# An antibody Fv against a Chloroflexota antitoxin

We began with an antibody Fv that lay across two stretches of its target, an antitoxin from Chloroflexota. All structures and binding outcomes here were computed, not measured.

The target: MNDSKQIQEPRMSYTTSVLDLDKPVILERDGQPVAVLMSIQEYERYQTLVEQYQKLSALDARRAADRVVFGDLVGCALSSGEPIWSPTPEPRWRIPYRLFDGTLLAVVEVDARTQAVLLTEDERMTLLEQVERSVTAQDASV

The starting design: VH: EVQLQQSGAELVKPGASVKLSCTASGFTITSFPMHWVKQRPEQGLEWIGRINAGYDVIRYDPKFQGKATITADTSSNSAYLQVSSLTSEDTAVYYCARGTFIPGSMGYWGQGTSVTVSS VL: DIQMTQTTSSLSASLGDRVTISCRASQDIRSFLNWYQQKPDGTVKLLIYYTSRLQSGVPSRFSGSGSGTDYSLTISNLEQEDVATYFCQQYRSLPYTFGGGTKLEIK

Predicted starting complex, target first:
Amino acid sequence: MNDSKQIQEPRMSYTTSVLDLDKPVILERDGQPVAVLMSIQEYERYQTLVEQYQKLSALDARRAADRVVFGDLVGCALSSGEPIWSPTPEPRWRIPYRLFDGTLLAVVEVDARTQAVLLTEDERMTLLEQVERSVTAQDASV
Amino acid sequence: EVQLQQSGAELVKPGASVKLSCTASGFTITSFPMHWVKQRPEQGLEWIGRINAGYDVIRYDPKFQGKATITADTSSNSAYLQVSSLTSEDTAVYYCARGTFIPGSMGYWGQGTSVTVSS
Amino acid sequence: DIQMTQTTSSLSASLGDRVTISCRASQDIRSFLNWYQQKPDGTVKLLIYYTSRLQSGVPSRFSGSGSGTDYSLTISNLEQEDVATYFCQQYRSLPYTFGGGTKLEIK
Repeated sequence: MNDSKQIQEPRMSYTTSVLDLDKPVILERDGQPVAVLMSIQEYERYQTLVEQYQKLSALDARRAADRVVFGDLVGCALSSGEPIWSPTPEPRWRIPYRLFDGTLLAVVEVDARTQAVLLTEDERMTLLEQVERSVTAQDASV
Repeated sequence: EVQLQQSGAELVKPGASVKLSCTASGFTITSFPMHWVKQRPEQGLEWIGRINAGYDVIRYDPKFQGKATITADTSSNSAYLQVSSLTSEDTAVYYCARGTFIPGSMGYWGQGTSVTVSS
Repeated sequence: DIQMTQTTSSLSASLGDRVTISCRASQDIRSFLNWYQQKPDGTVKLLIYYTSRLQSGVPSRFSGSGSGTDYSLTISNLEQEDVATYFCQQYRSLPYTFGGGTKLEIK
């Protein structure tokens, strides 16, 4: 039976044979999970996976926002920028959209868990009006 | 210069399918939406749908969903419209058009392709 | 679907006249409206986008106005080359829809 253990002394010296951690151990206080004990190798593997996931999640979010903005709304009038992580109140990617002179026109949010593009109908219309006001009626040469 | 060259006139039998082409020059079809518009004399102009090949976004008027299929081939810089299960109501001139930076504005039009469905 | 209505299907006018073509939407389209010219040979051109913005290469005698549900195209100083059918089109929402057209003739 793998019981949760309370770590009492931070300066205590351990040999690696005393803590043979095959799987994470949940530490509890009054029946509530409060911490996880794991090997340093497992922690480093977890950190690597989180970093890889965030890179892929950011790329996917930008692609999803670009599909809505460039594929459905305004074409090649804007450029998208690097996704900005926004963890609160809900985890979201924020993708800035700029005119070629650098002027920020919009920030499009993507739900980090679902990859849903969070543009309301009113926000879509506002972006379209802003592009119309910028007088970019002629296409850029491709 | 921006040009859209459409395929030639078609005479087809009811129940068959037809595939119309629209070849672009002066721009790359991945950079602008490509629209298809149907014109019957009594009905005026009807928007069929659009494709943005750069982002794989396709939109149809629900009336044409399942009837029309819009595709693009980036290697030939061409858009296509396939119309299936042809009836006399499909007799029309079909235009392709390139959008602008504003996806609902059709800035450049092909010459049109006449399709006649005849038994 | 948003319905676009051009109640005048045919219009005759003289050279040099000022002509106004009307277009009505079944609901507010927030100025997301275009005008197209179709010549007798079938050639189609965008004239006006976003209610009043002149497309590049279009003569300044063409102008557009309106808001909400009511829009118009005005041709001042009518010329022979203006013989065509004129269509309005909304892009407020999918599907995009056209008016029935107004055929302009010189008498």

Numbering runs sequentially along each chain. Antibody residues are labelled heavy or light, and all others are the target's.

Heavy CDR-H2 sat against the helix around Gly71, where heavy Arg50 and Arg59 formed salt bridges with Asp72. Heavy CDR-H3 reached between the Val74–Ala77 loop and the helix carrying Leu128 and Glu132, which the light chain also covered. This design was our first template, the best so far on which each candidate was built.

## The heavy loops and the target's Gly75 loop

The first candidate changed heavy phenylalanine 27 to histidine, valine 57 to threonine and phenylalanine 101 to glycine. Predicted binding worsened sharply, and no reliable pose emerged. Heavy Phe27 had only grazed Val142, but heavy Val57 had rested on Arg67 and Gly71, and heavy Phe101 on Cys76, Ala77 and Asp139. Lost packing may explain the result, though no single substitution could be blamed.

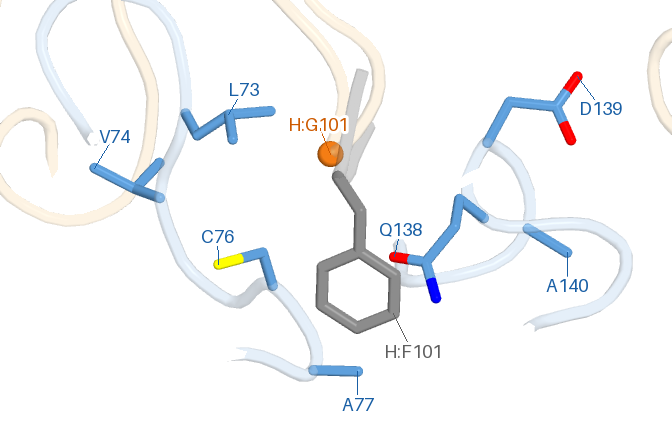
Heavy phenylalanine 101 to glycine near target Cys76, Ala77 and Asp139, with the old side chain gray, the new one orange and the target blue. The close-ups each come from a single predicted structure, whose polar contacts are dashed; some don't hold up in repeat predictions, and the text doesn't count them.

Next came heavy proline 33 to phenylalanine with heavy phenylalanine 101 to arginine. Relative to the template, the pair strengthened the predicted association. Heavy Pro33 had made no lasting contact, whereas the new ring lay on Gly71 and Asp72; glycine leaves a helix surface open for a flat side chain. Heavy Arg101 only brushed the Gly75 loop, and light Arg92 lost its salt bridge to Glu121. The ring was a plausible but untested source of the gain. This became the template.

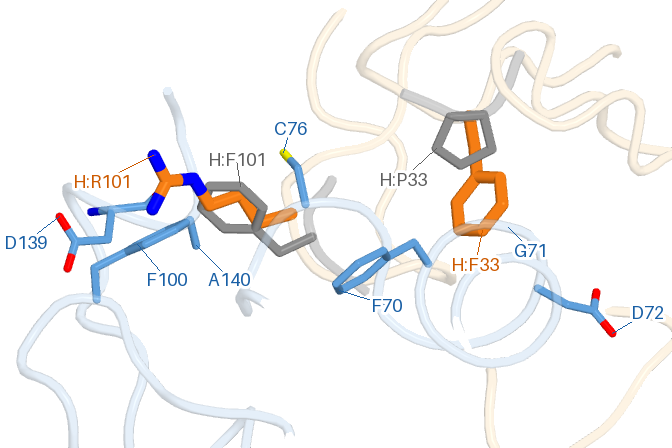
Heavy proline 33 to phenylalanine and phenylalanine 101 to arginine, with target Gly71, Asp72, Cys76 and Asp139.

We then had heavy threonine 100 to leucine. Judged against the template, it conferred improved predicted binding and was carried forward. Neither residue touched the target consistently, so the contacts did not explain why.

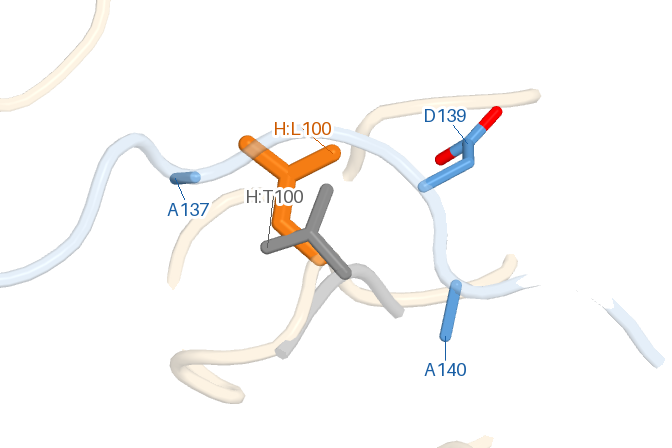
Heavy threonine 100 to leucine, with target Ala137, Asp139 and Ala140.

## The Gly71 helix and the flanks of CDR-H3

With heavy tyrosine 55 to aspartate, predicted binding fell steeply. The tyrosine had spread over Asp66, Arg67, Phe70 and Gly71, with a backbone hydrogen bond to Arg67. The variant had no trustworthy pose. Presumably a short, charged side chain could not replace that broad cover, and Asp66 may have repelled it.

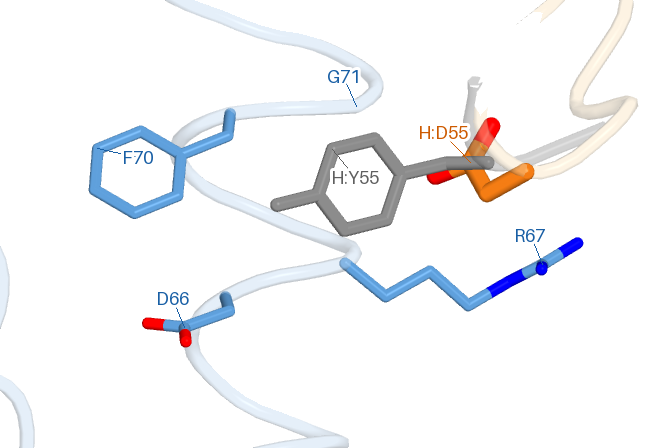
Heavy tyrosine 55 to aspartate, laid onto the earlier pose beside target Asp66, Arg67, Phe70 and Gly71.

Heavy isoleucine 102 to valine left the modelled association about where it was. Both residues packed against Val131 and Glu132, suggesting that the extra carbon was dispensable. The template kept isoleucine.

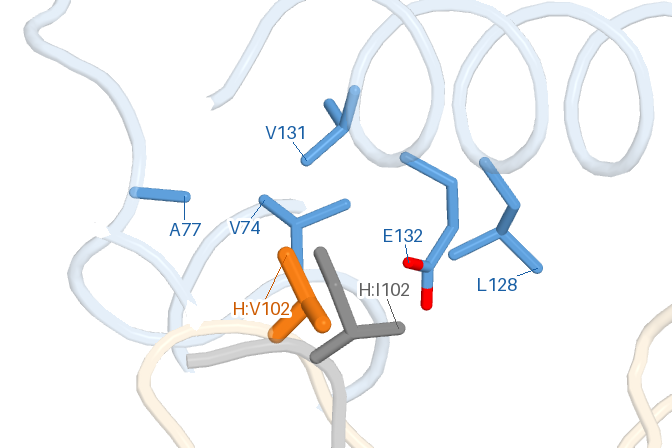
Heavy isoleucine 102 to valine, with target Leu128, Val131 and Glu132.

Heavy tyrosine 108 to serine conferred no real change in predicted binding and was not kept. Neither side chain engaged the target steadily, although heavy Arg101 lost a contact with Ala140.

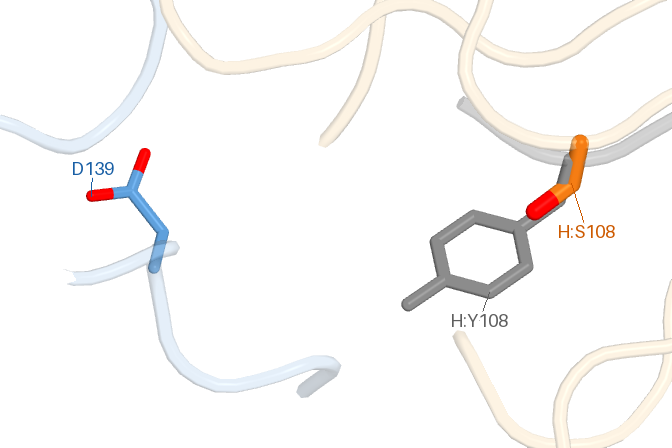
Heavy tyrosine 108 to serine, with target Asp139.

With heavy asparagine 52 to leucine, computed binding became far worse. Leucine still touched Gly71, but it could not make asparagine's hydrogen bond to the Phe70 backbone, and heavy Tyr55 lost its packing on Arg67. That small amide apparently helped hold the loop against the helix.

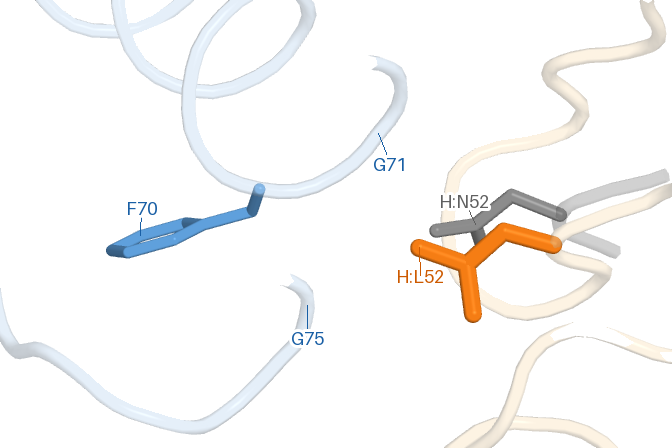
Heavy asparagine 52 to leucine, with target Phe70 and Gly71.

Another candidate combined heavy phenylalanine 33 to aspartate, tyrosine 55 to leucine and tyrosine 108 to arginine. It greatly weakened the predicted association, leaving no dependable pose. Both rings covering Gly71 were gone, and heavy position 33 now carried a negative charge where it had faced Asp72. These seemed likelier causes than heavy 108, which had made no steady contact, but the substitutions were not separated.

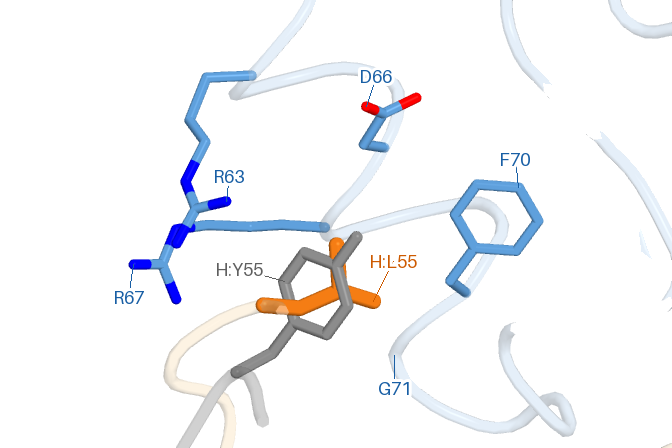
Heavy tyrosine 55 to leucine, with target Asp66, Arg67, Phe70 and Gly71.

## The tip of CDR-H3 and the Glu132 helix

Heavy arginine 101 to glutamine conferred essentially unchanged predicted binding. Arginine had leaned on Ala77 and Ala140, while glutamine skimmed those residues and their neighbours. The positive charge therefore seemed unnecessary in this version of the loop. Arginine stayed in the template.

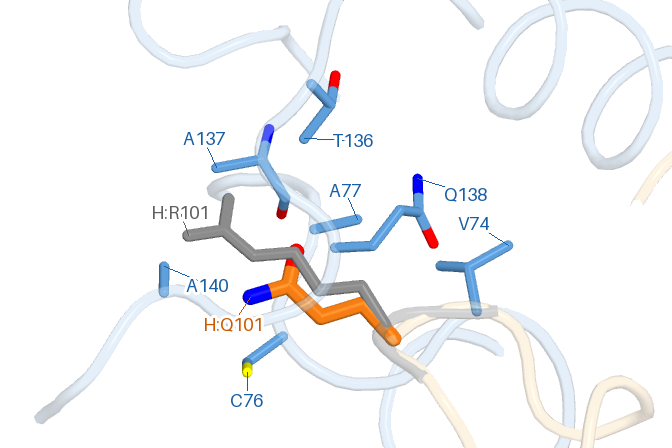
Heavy arginine 101 to glutamine, with target Cys76, Ala77, Gln138 and Ala140.

Then came heavy serine 31 to isoleucine, isoleucine 102 to threonine and proline 103 to valine. Predicted binding improved, and all three entered the template. Heavy Ile31, like serine, only grazed Cys76. Heavy Thr102 kept the contact with Val131, exchanged Glu132 for Val135 and Ala140, and made a backbone hydrogen bond with Gly75. Heavy Val103 packed on Leu128 and Glu132, whereas proline had lain on Leu73 and Val74.

Nearby, heavy Arg101 gained a backbone bond with Cys76, heavy Phe33 reached Leu73, and light Gln55 hydrogen-bonded to Ser141. Removing proline's rigid ring may have let the loop settle, although the credit belonged to the group.

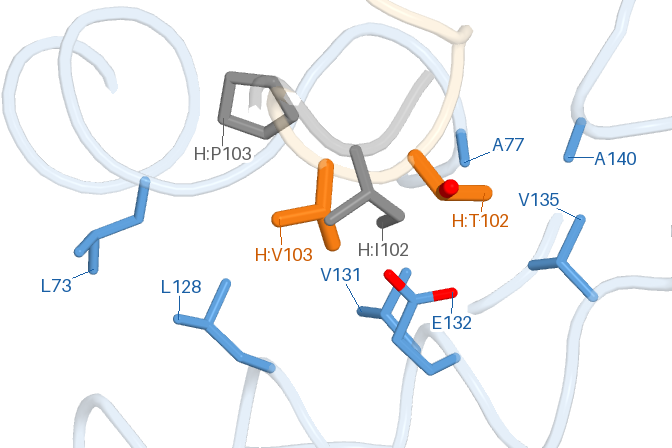
Heavy isoleucine 102 to threonine and proline 103 to valine, with target Leu128, Val131, Glu132, Val135 and Ala140.

The following candidate carried heavy arginine 101 to tyrosine, light tyrosine 50 to tryptophan and light tyrosine 91 to phenylalanine. Relative to the template, it weakened the predicted association. Heavy Arg101 had by now been hydrogen-bonding along Gly75–Ala77 and to Asp139 and Ala140; tyrosine still packed on the loop but kept only the Gly75 bond. Light Trp50 lay on Glu129 and Glu132 without the former hydrogen bond to Arg133. Light Phe91, lacking a hydroxyl, lost hold of Glu132. Together these changes suggested that ring packing could not replace the polar contacts.

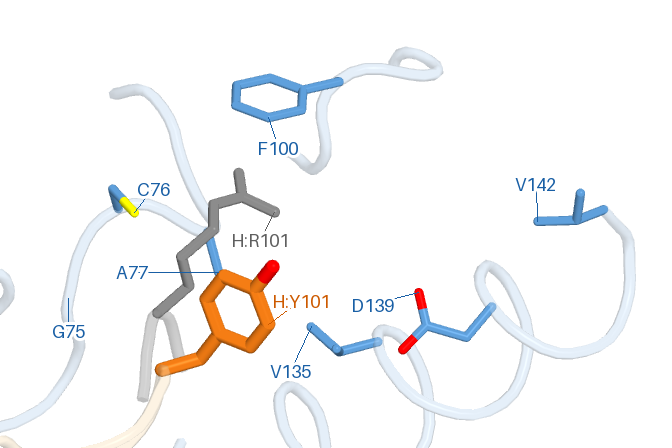
Heavy arginine 101 to tyrosine, with target Gly75, Cys76, Ala77 and Val135.

## Around Asp72 and the light-chain edge

Heavy phenylalanine 33 to alanine, heavy valine 57 to aspartate and light arginine 30 to tyrosine together conferred greatly diminished predicted binding. Alanine gave up the ring's packing along Gly71–Val74. Heavy Asp57 still touched Gly71 but brought a like charge close to Asp72, and light Tyr30 lost the salt bridge to Glu129. The pose shifted, and any of these changes could have contributed.

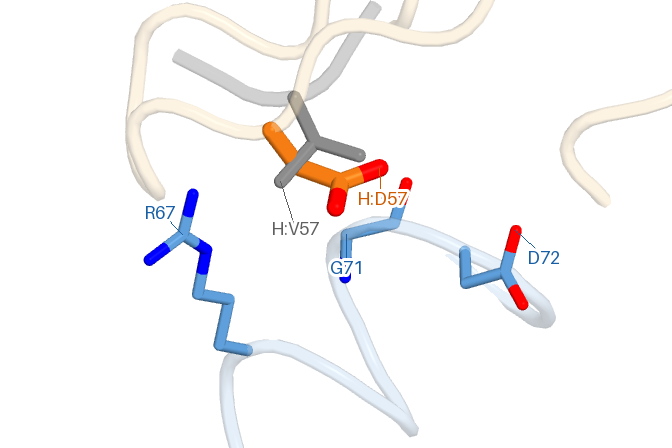
Heavy valine 57 to aspartate, with target Arg67, Gly71 and Asp72.

With heavy arginine 59 to glutamine, light arginine 53 to phenylalanine and light leucine 54 to lysine, predicted binding dropped heavily. Heavy Gln59 offered Asp72 only a hydrogen bond, and heavy Arg50 lost its salt bridge there too. Light Phe53 traded a hydrogen bond to the Glu132 backbone for packing on Thr136, while light position 54 lost a faint touch on Ala137. Leaving Asp72 without its charged partners was a likely cost, though not an isolated one.

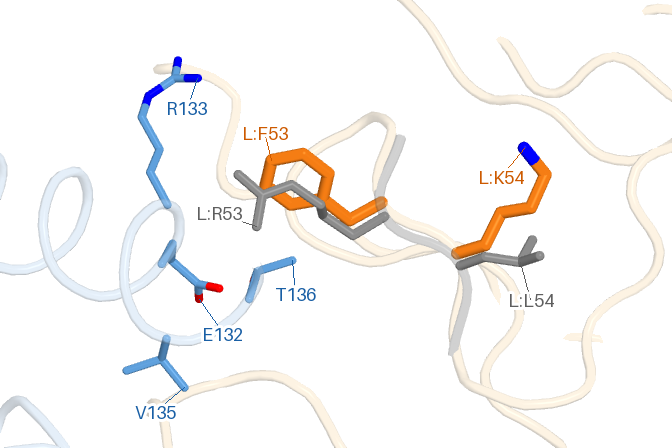
Light arginine 53 to phenylalanine and leucine 54 to lysine, with target Glu132, Arg133 and Thr136.

Heavy threonine 28 to aspartate with light arginine 53 to tyrosine did not appreciably alter the predicted association, and the template stood. Heavy position 28 stayed clear of the target. Light Tyr53 lost the bond to Glu132 and merely brushed the helix, while heavy Arg98 gained a salt bridge to Asp139. Light Arg53 thus looked replaceable, pointing back to heavy Arg59 as the likelier problem in the previous candidate.

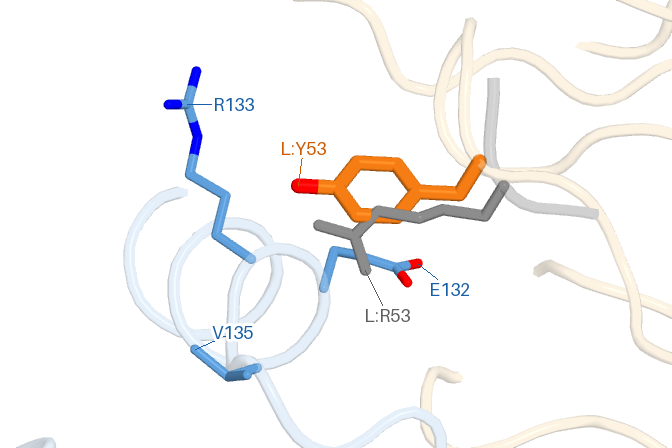
Light arginine 53 to tyrosine, with target Glu132, Arg133 and Val135.

## The whole interface

The best design was that last template, with heavy Ile31, Phe33, Leu100, Arg101, Thr102 and Val103 and an unchanged light chain. It was predicted to bind far better than the start, with a confidently modelled interface.

Its sequence: VH: EVQLQQSGAELVKPGASVKLSCTASGFTITIFFMHWVKQRPEQGLEWIGRINAGYDVIRYDPKFQGKATITADTSSNSAYLQVSSLTSEDTAVYYCARGLRTVGSMGYWGQGTSVTVSS VL: DIQMTQTTSSLSASLGDRVTISCRASQDIRSFLNWYQQKPDGTVKLLIYYTSRLQSGVPSRFSGSGSGTDYSLTISNLEQEDVATYFCQQYRSLPYTFGGGTKLEIK

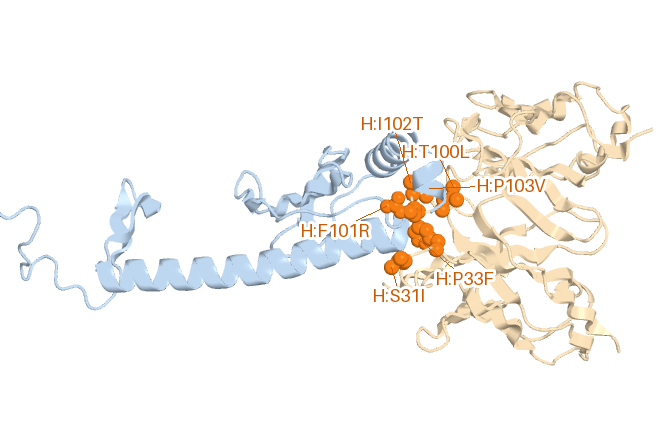
The final complex, with the target pale blue, the binder pale orange and side chains differing from the start as orange spheres.

So what did this target want? On the Gly71 helix, the predictions favored aromatic cover from heavy 33 and 55, a hydrogen-bonding amide at heavy 52, a compact nonpolar residue at heavy 57, and arginines at heavy 50 and 59 for Asp72. In CDR-H3, they favored leucine at heavy 100, a long polar residue at 101, and small branched residues at 102 and 103, with the backbone bonded to the Gly75 loop. On the light chain, the favored design kept tyrosines at 50 and 91 for Arg133 and Glu132, and arginine at 30 for Glu129, though these were changed only in groups.

The predictions argued against acidic residues near Asp66 or Asp72, stripping the rings from over Gly71, and exchanging well-placed hydrogen bonds for hydrophobic bulk.